Designing a minibinder against a C_GCAxxG_C_C family protein

The target was a C_GCAxxG_C_C family protein from Bacillota, possibly a single domain of it. Its site was a mostly helical surface with adjoining loops. All effects described here were judged at the interface of computed structures, and nothing was measured.

Target sequence: MNLQEWIDHFYLEEHYNCSETIIRAANQYYHLDIDEESMKMLSGFGSGMYTGLTCGALIGCTAVLSKLLIQTKAHDQLDTFRPIIQTCVHNFKEELHDTECRNIRKTWYDPKLHCVHTVQAAGKALEKTINELHNT

Starting binder, 89 residues: DKEVERQIRRIVGLIGSAFYEIAENIDKNNPELLAELAALKKEFTKILIAIVLVKLEIDEESEKKAQAIKKRLEDLYKKVEELKAKVLQ

The site combined nonpolar target residues, including Leu68, Leu69 and Leu133, with polar ones such as Gln71, Gln77, Asp79 and Thr80. The binder met it mainly with its second helix, with some contact from the first. Every replacement was made in the binder, and each candidate was compared with the parent, the best design up to that point.

The first candidate had tryptophan in place of Arg9 and methionine in place of Ile51, and was expected to weaken the complex greatly. The original residues, on the first and second helices respectively, had both rested against target Gln71. No reliable binding pose emerged, and the effects of the replacements could not be separated.

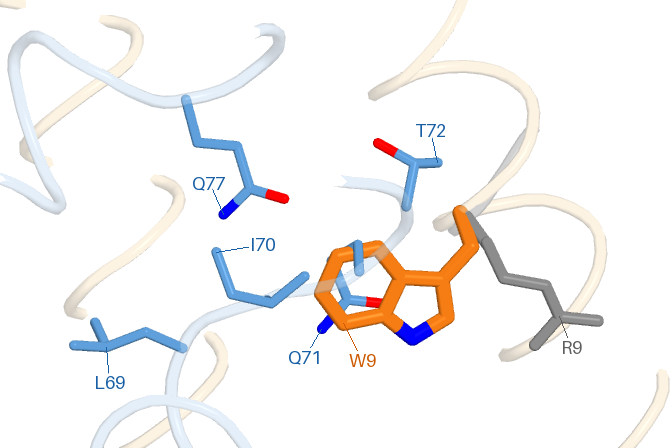
Tryptophan in place of Arg9, laid onto the parent's pose near target Gln71, with the old side chain gray, the new one orange and target residues blue. Only one of the repeated predictions is pictured each time, with dashes for its possible hydrogen bonds; the discussion ignores those that don't recur across predictions.

Serine in place of Val12, with glutamine in place of Thr45, probably made a worse binder. On the first helix, serine kept valine's contact with target Gln71 but lost Gln77. On the second, glutamine still lay against target Thr80 but lacked threonine's hydrogen bond to it. Either loss could have mattered.

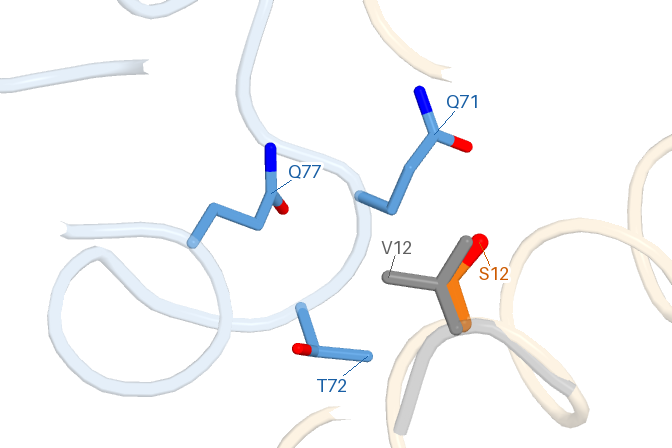
Serine in place of Val12, near target Gln71, Thr72 and Gln77.

Owing to isoleucine in place of Val52, the modelled complex weakened sharply. Valine had nestled against target Leu68 and Leu69, and the candidate had no dependable pose. Isoleucine is just one carbon larger, which suggested very little spare room.

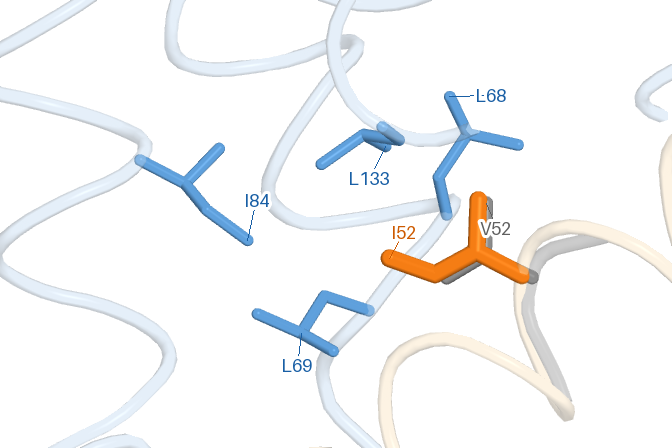
Isoleucine in place of Val52, near target Leu68 and Leu69.

Phenylalanine in place of Leu56 was expected to weaken the complex greatly. Leucine, late in the second helix, had sat against target Tyr30 and Leu68. With the ring there, the binder could not be placed with confidence, so being nonpolar was apparently not enough.

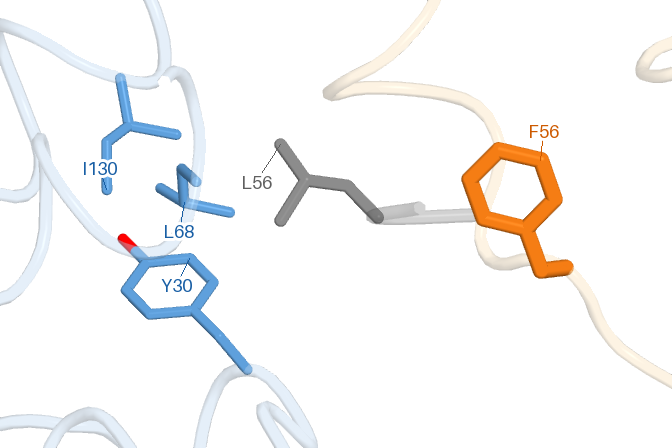
Phenylalanine in place of Leu56, laid onto the parent's pose near target Tyr30 and Leu68.

Tyrosine in place of Leu56 probably gave a worse binder. It kept target Leu68 but traded Tyr30 for Leu32, perhaps because a ring could not sit where leucine had. The contacts did not explain why it suffered less than phenylalanine.

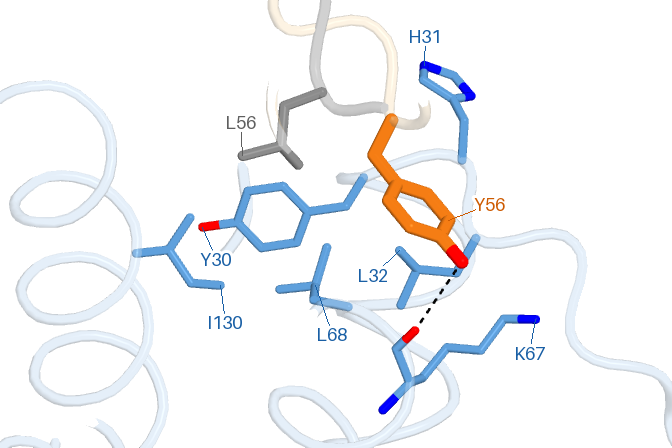
Tyrosine in place of Leu56, near target Tyr30, Leu32 and Leu68.

With glutamate in place of Ser17 and glutamine in place of Lys41, the predicted complex became much weaker. Ser17 on the first helix had grazed target Asp76, while Lys41 on the second had formed a salt bridge with target Asp79. No credible pose remained. Adding negative charge and removing positive charge beside these aspartates could both have hurt.

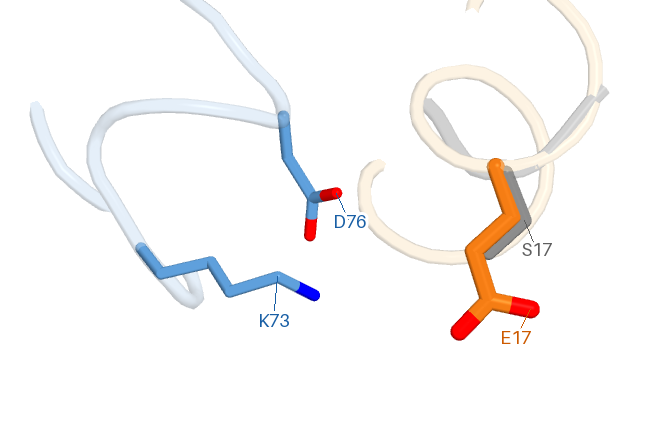
Glutamate in place of Ser17, near target Lys73 and Asp76.

Glutamate in place of Leu56 was expected to weaken binding severely, and it yielded no reliable pose. A carboxylate, which is costly to shield from water, was presumably a poor substitute for leucine against target Tyr30 and Leu68.

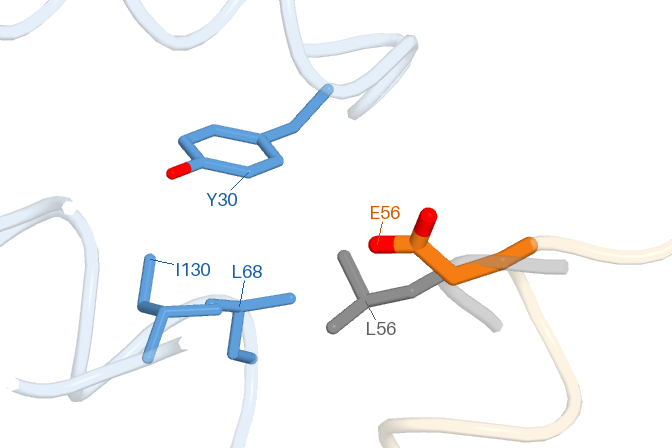
Glutamate in place of Leu56, laid onto the parent's pose near target Tyr30 and Leu68.

Alanine in place of Val52, with isoleucine in place of Lys55, was probably a neutral change. Alanine kept target Leu68 but lost Leu69. Isoleucine leaned on Leu68, whose backbone had accepted a hydrogen bond from the lysine, and binder Leu56 gained contact with target Ile130. Gains may have offset losses, and the parent stayed.

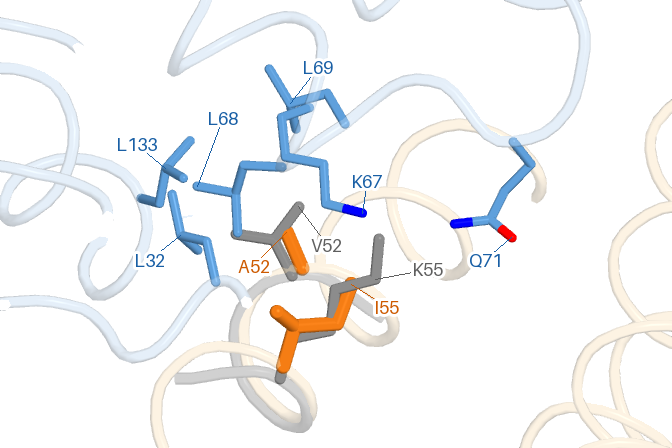
Alanine in place of Val52 and isoleucine in place of Lys55, near target Leu68 and Leu69.

Owing to leucine in place of Arg9, the computed complex weakened greatly and had no trustworthy pose. Arginine's length or polarity may have suited target Gln71, although that modest contact did not explain so large a loss.

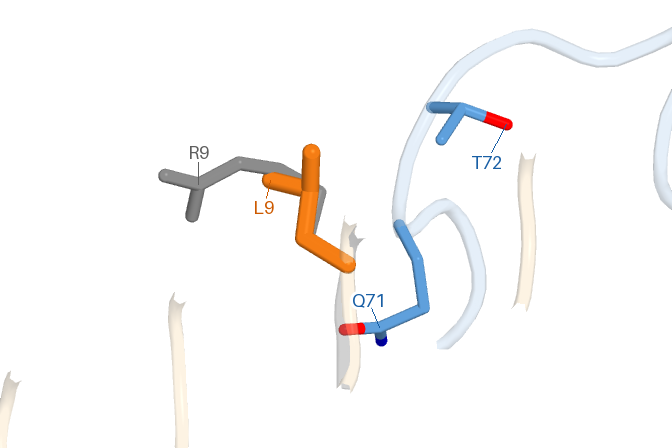
Leucine in place of Arg9, near target Gln71 and Thr72.

Lysine in place of Gly13, with isoleucine in place of Val52, was expected to weaken the complex greatly. Gly13 on the first helix had only brushed target Thr72 and Asp76. No firm pose was found, but the isoleucine beside target Leu68 and Leu69 had done as much alone, so lysine's effect remained unknown.

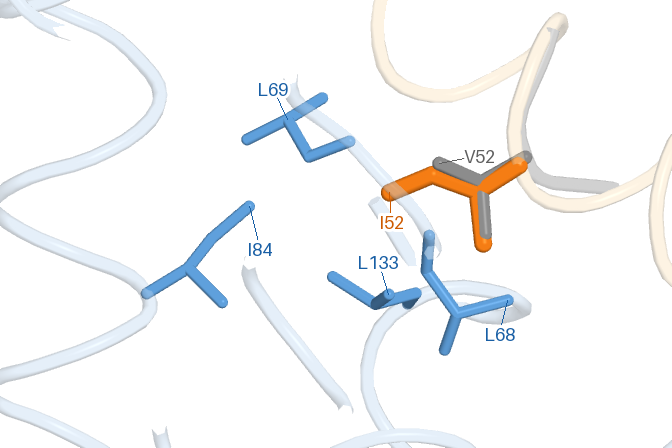
Isoleucine in place of Val52, near target Leu68, Leu69 and Leu133.

Threonine in place of Leu56 probably made a worse binder. The binder took a different pose, with threonine against target Tyr29 and Tyr30 and no longer Leu68. The shorter, more polar side chain seemingly could not fill leucine's space.

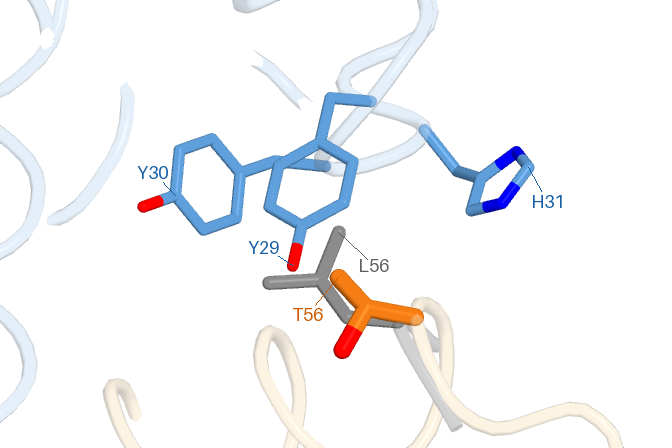
Threonine in place of Leu56, with the old binder laid onto the new pose, near target Tyr29 and Tyr30.

With valine in place of Leu48 and phenylalanine in place of Leu56, the modelled complex was far weaker and lacked a reliable pose. Leu48, midway along the second helix, had lain against target Gln77 and Thr80. Phenylalanine had already been this damaging alone, so little could be concluded about valine.

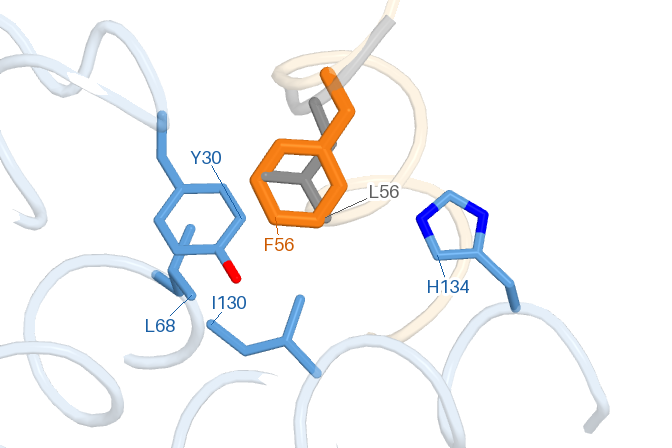
Phenylalanine in place of Leu56, near target Tyr30, Leu68 and Ile130.

Glutamate in place of Lys41 was expected to weaken the complex greatly. No dependable pose survived. The reversal removed the salt bridge partner of target Asp79 and probably introduced repulsion.

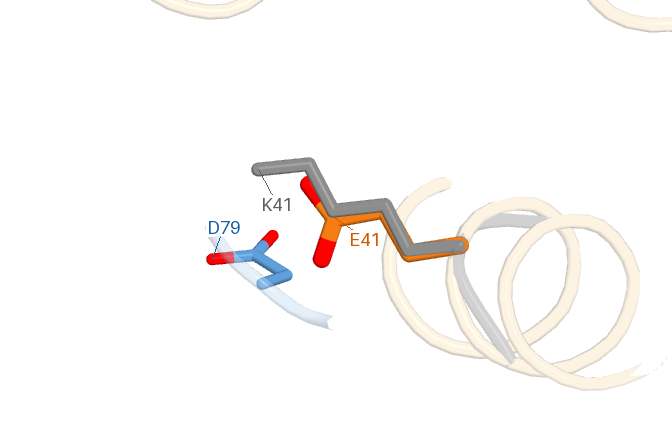
Glutamate in place of Lys41, laid onto the parent's pose near target Asp79.

Isoleucine in place of Lys41 probably made a far worse binder, again without a credible pose. Since an uncharged side chain also fared badly, losing the positive partner for target Asp79 seemed sufficient to explain the results at this position.

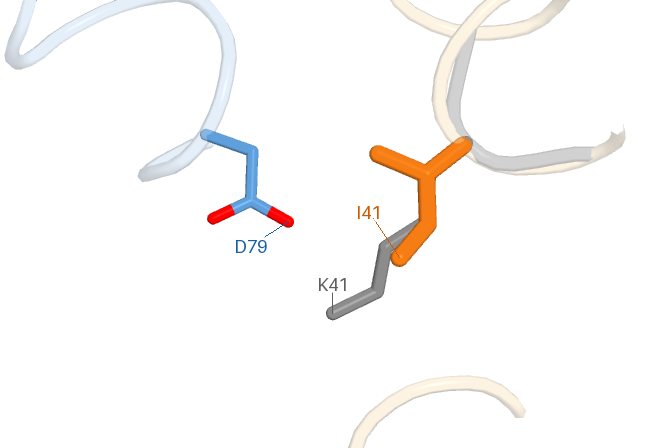
Isoleucine in place of Lys41, laid onto the parent's pose near target Asp79.

With threonine in place of Lys55, the predicted complex stayed about as strong as before. Threonine only skimmed target Leu68 and made no hydrogen bond to its backbone, suggesting that lysine's bond had contributed little. The starting design remained the parent.

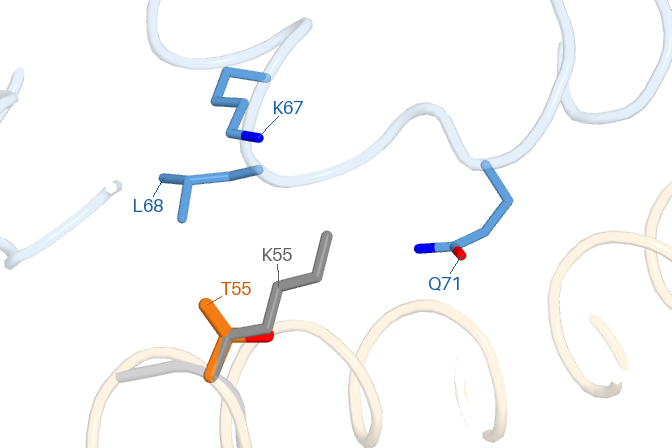
Threonine in place of Lys55, near target Lys67, Leu68 and Gln71.

Arginine in place of Tyr20, with glutamate in place of Leu48, was expected to strengthen the complex. Tyrosine, on the first helix, had made no consistent target contact. Arginine formed a salt bridge with target Asp76 and a hydrogen bond to the backbone of target His75, despite the like charge of target Lys73 nearby. Glutamate kept leucine's packing against target Gln77 and Thr80 while hydrogen bonding to both. Each replacement plausibly suited this polar patch, but neither was tried alone. Both were carried into the new parent.

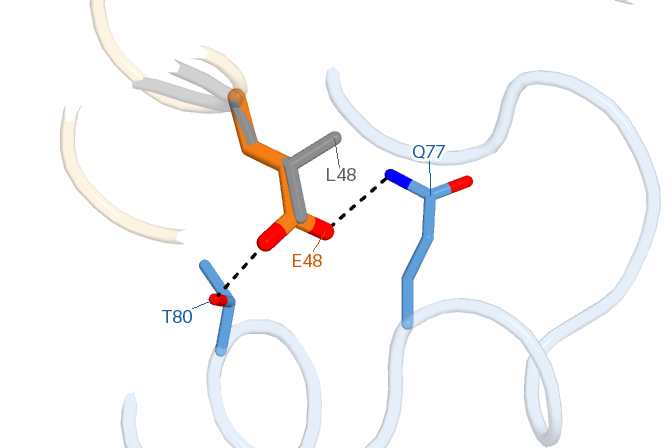
Glutamate in place of Leu48, near target Gln77 and Thr80.

Serine in place of Thr45, with leucine in place of Ile49, probably gave a worse binder. Serine, which lacks threonine's methyl group, kept the hydrogen bond to target Thr80 but lost the packing. One turn along, isoleucine had sat firmly against target Leu133 and Thr136, whereas leucine merely grazed these and Leu69, Thr80 and Ile84. Looser packing at either position could have been responsible.

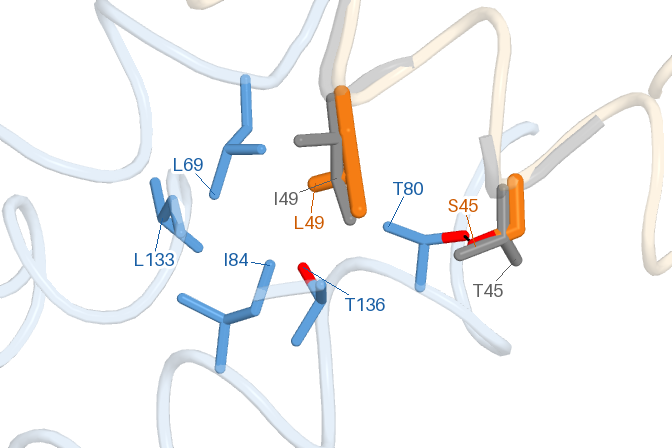
Serine in place of Thr45 and leucine in place of Ile49, near target Thr80, Leu133 and Thr136.

Owing to arginine in place of Ile58, the modelled complex strengthened. This position lay in the loop after the second helix, where isoleucine had rested against target His31. Arginine preserved that packing and added a hydrogen bond to the histidine, the likely source of the gain. This candidate became the parent.

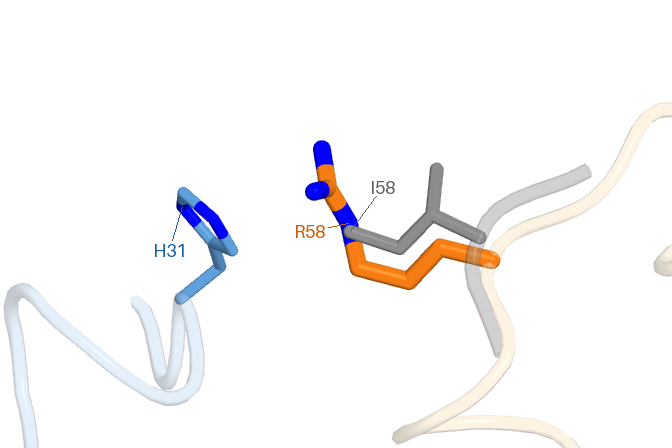
Arginine in place of Ile58, near target His31.

Arginine in place of Ser17, with threonine in place of Glu48, was expected to weaken the complex. Like serine, arginine only brushed target Asp76. Threonine still lay against target Thr80 but gave up the packing on Gln77 and the hydrogen bonds to both. Elsewhere, binder Lys41 gained packing on target Asp79 and binder Leu53 on target Leu133, while binder Ile49 lost target Thr136. The missing hydrogen bonds were a plausible cause, though not an isolated one.

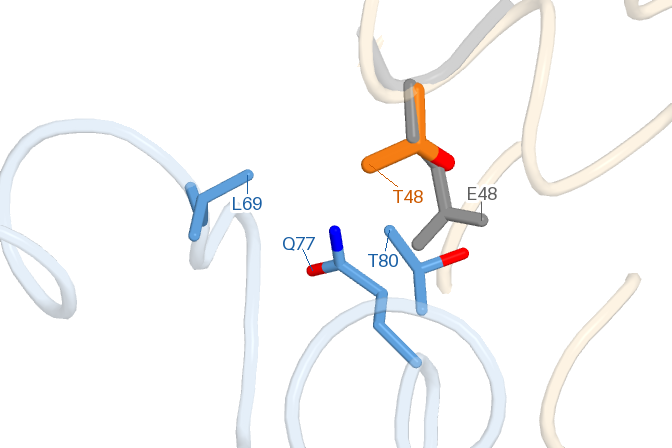
Threonine in place of Glu48, near target Gln77 and Thr80.

The best design overall carried arginine in place of Tyr20, glutamate in place of Leu48 and arginine in place of Ile58. It was predicted to bind far better than the starting design, with a confidently modelled interface.

Final binder: DKEVERQIRRIVGLIGSAFREIAENIDKNNPELLAELAALKKEFTKIEIAIVLVKLERDEESEKKAQAIKKRLEDLYKKVEELKAKVLQ

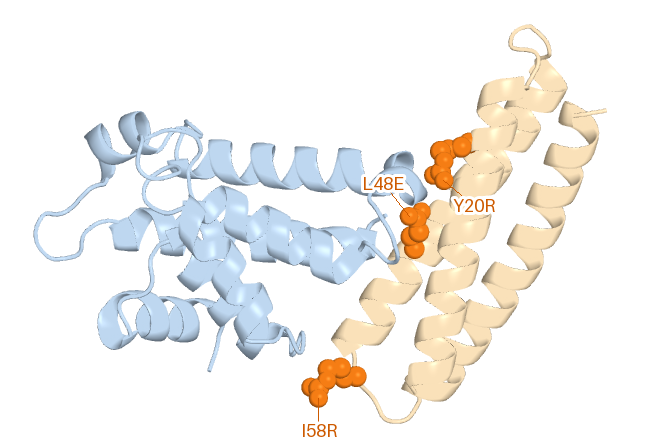
The whole final complex, with the target pale blue, the binder pale orange and side chains differing from the start as orange spheres.

The predictions favored closely fitted aliphatic side chains on the target's nonpolar patch: binder Val52 against Leu68 and Leu69, and binder Leu56 against Tyr30 and Leu68. They argued against enlarging position 52, and against aromatic, acidic or small polar residues at 56. Binder Ile49 and Leu53 extended the packing to target Leu133 and His134, while position 55 tolerated change.

On the polar surface, the predictions favored keeping binder Lys41 positive opposite target Asp79, and keeping Arg9 beside target Gln71. Binder Val12 and Thr45 also seemed worth retaining, although they were changed only in pairs. The predicted gains came with long side chains that reached polar partners: binder Arg20 and Glu48 together, facing target Asp76, Gln77 and Thr80, and binder Arg58, which both packed against and hydrogen bonded to target His31.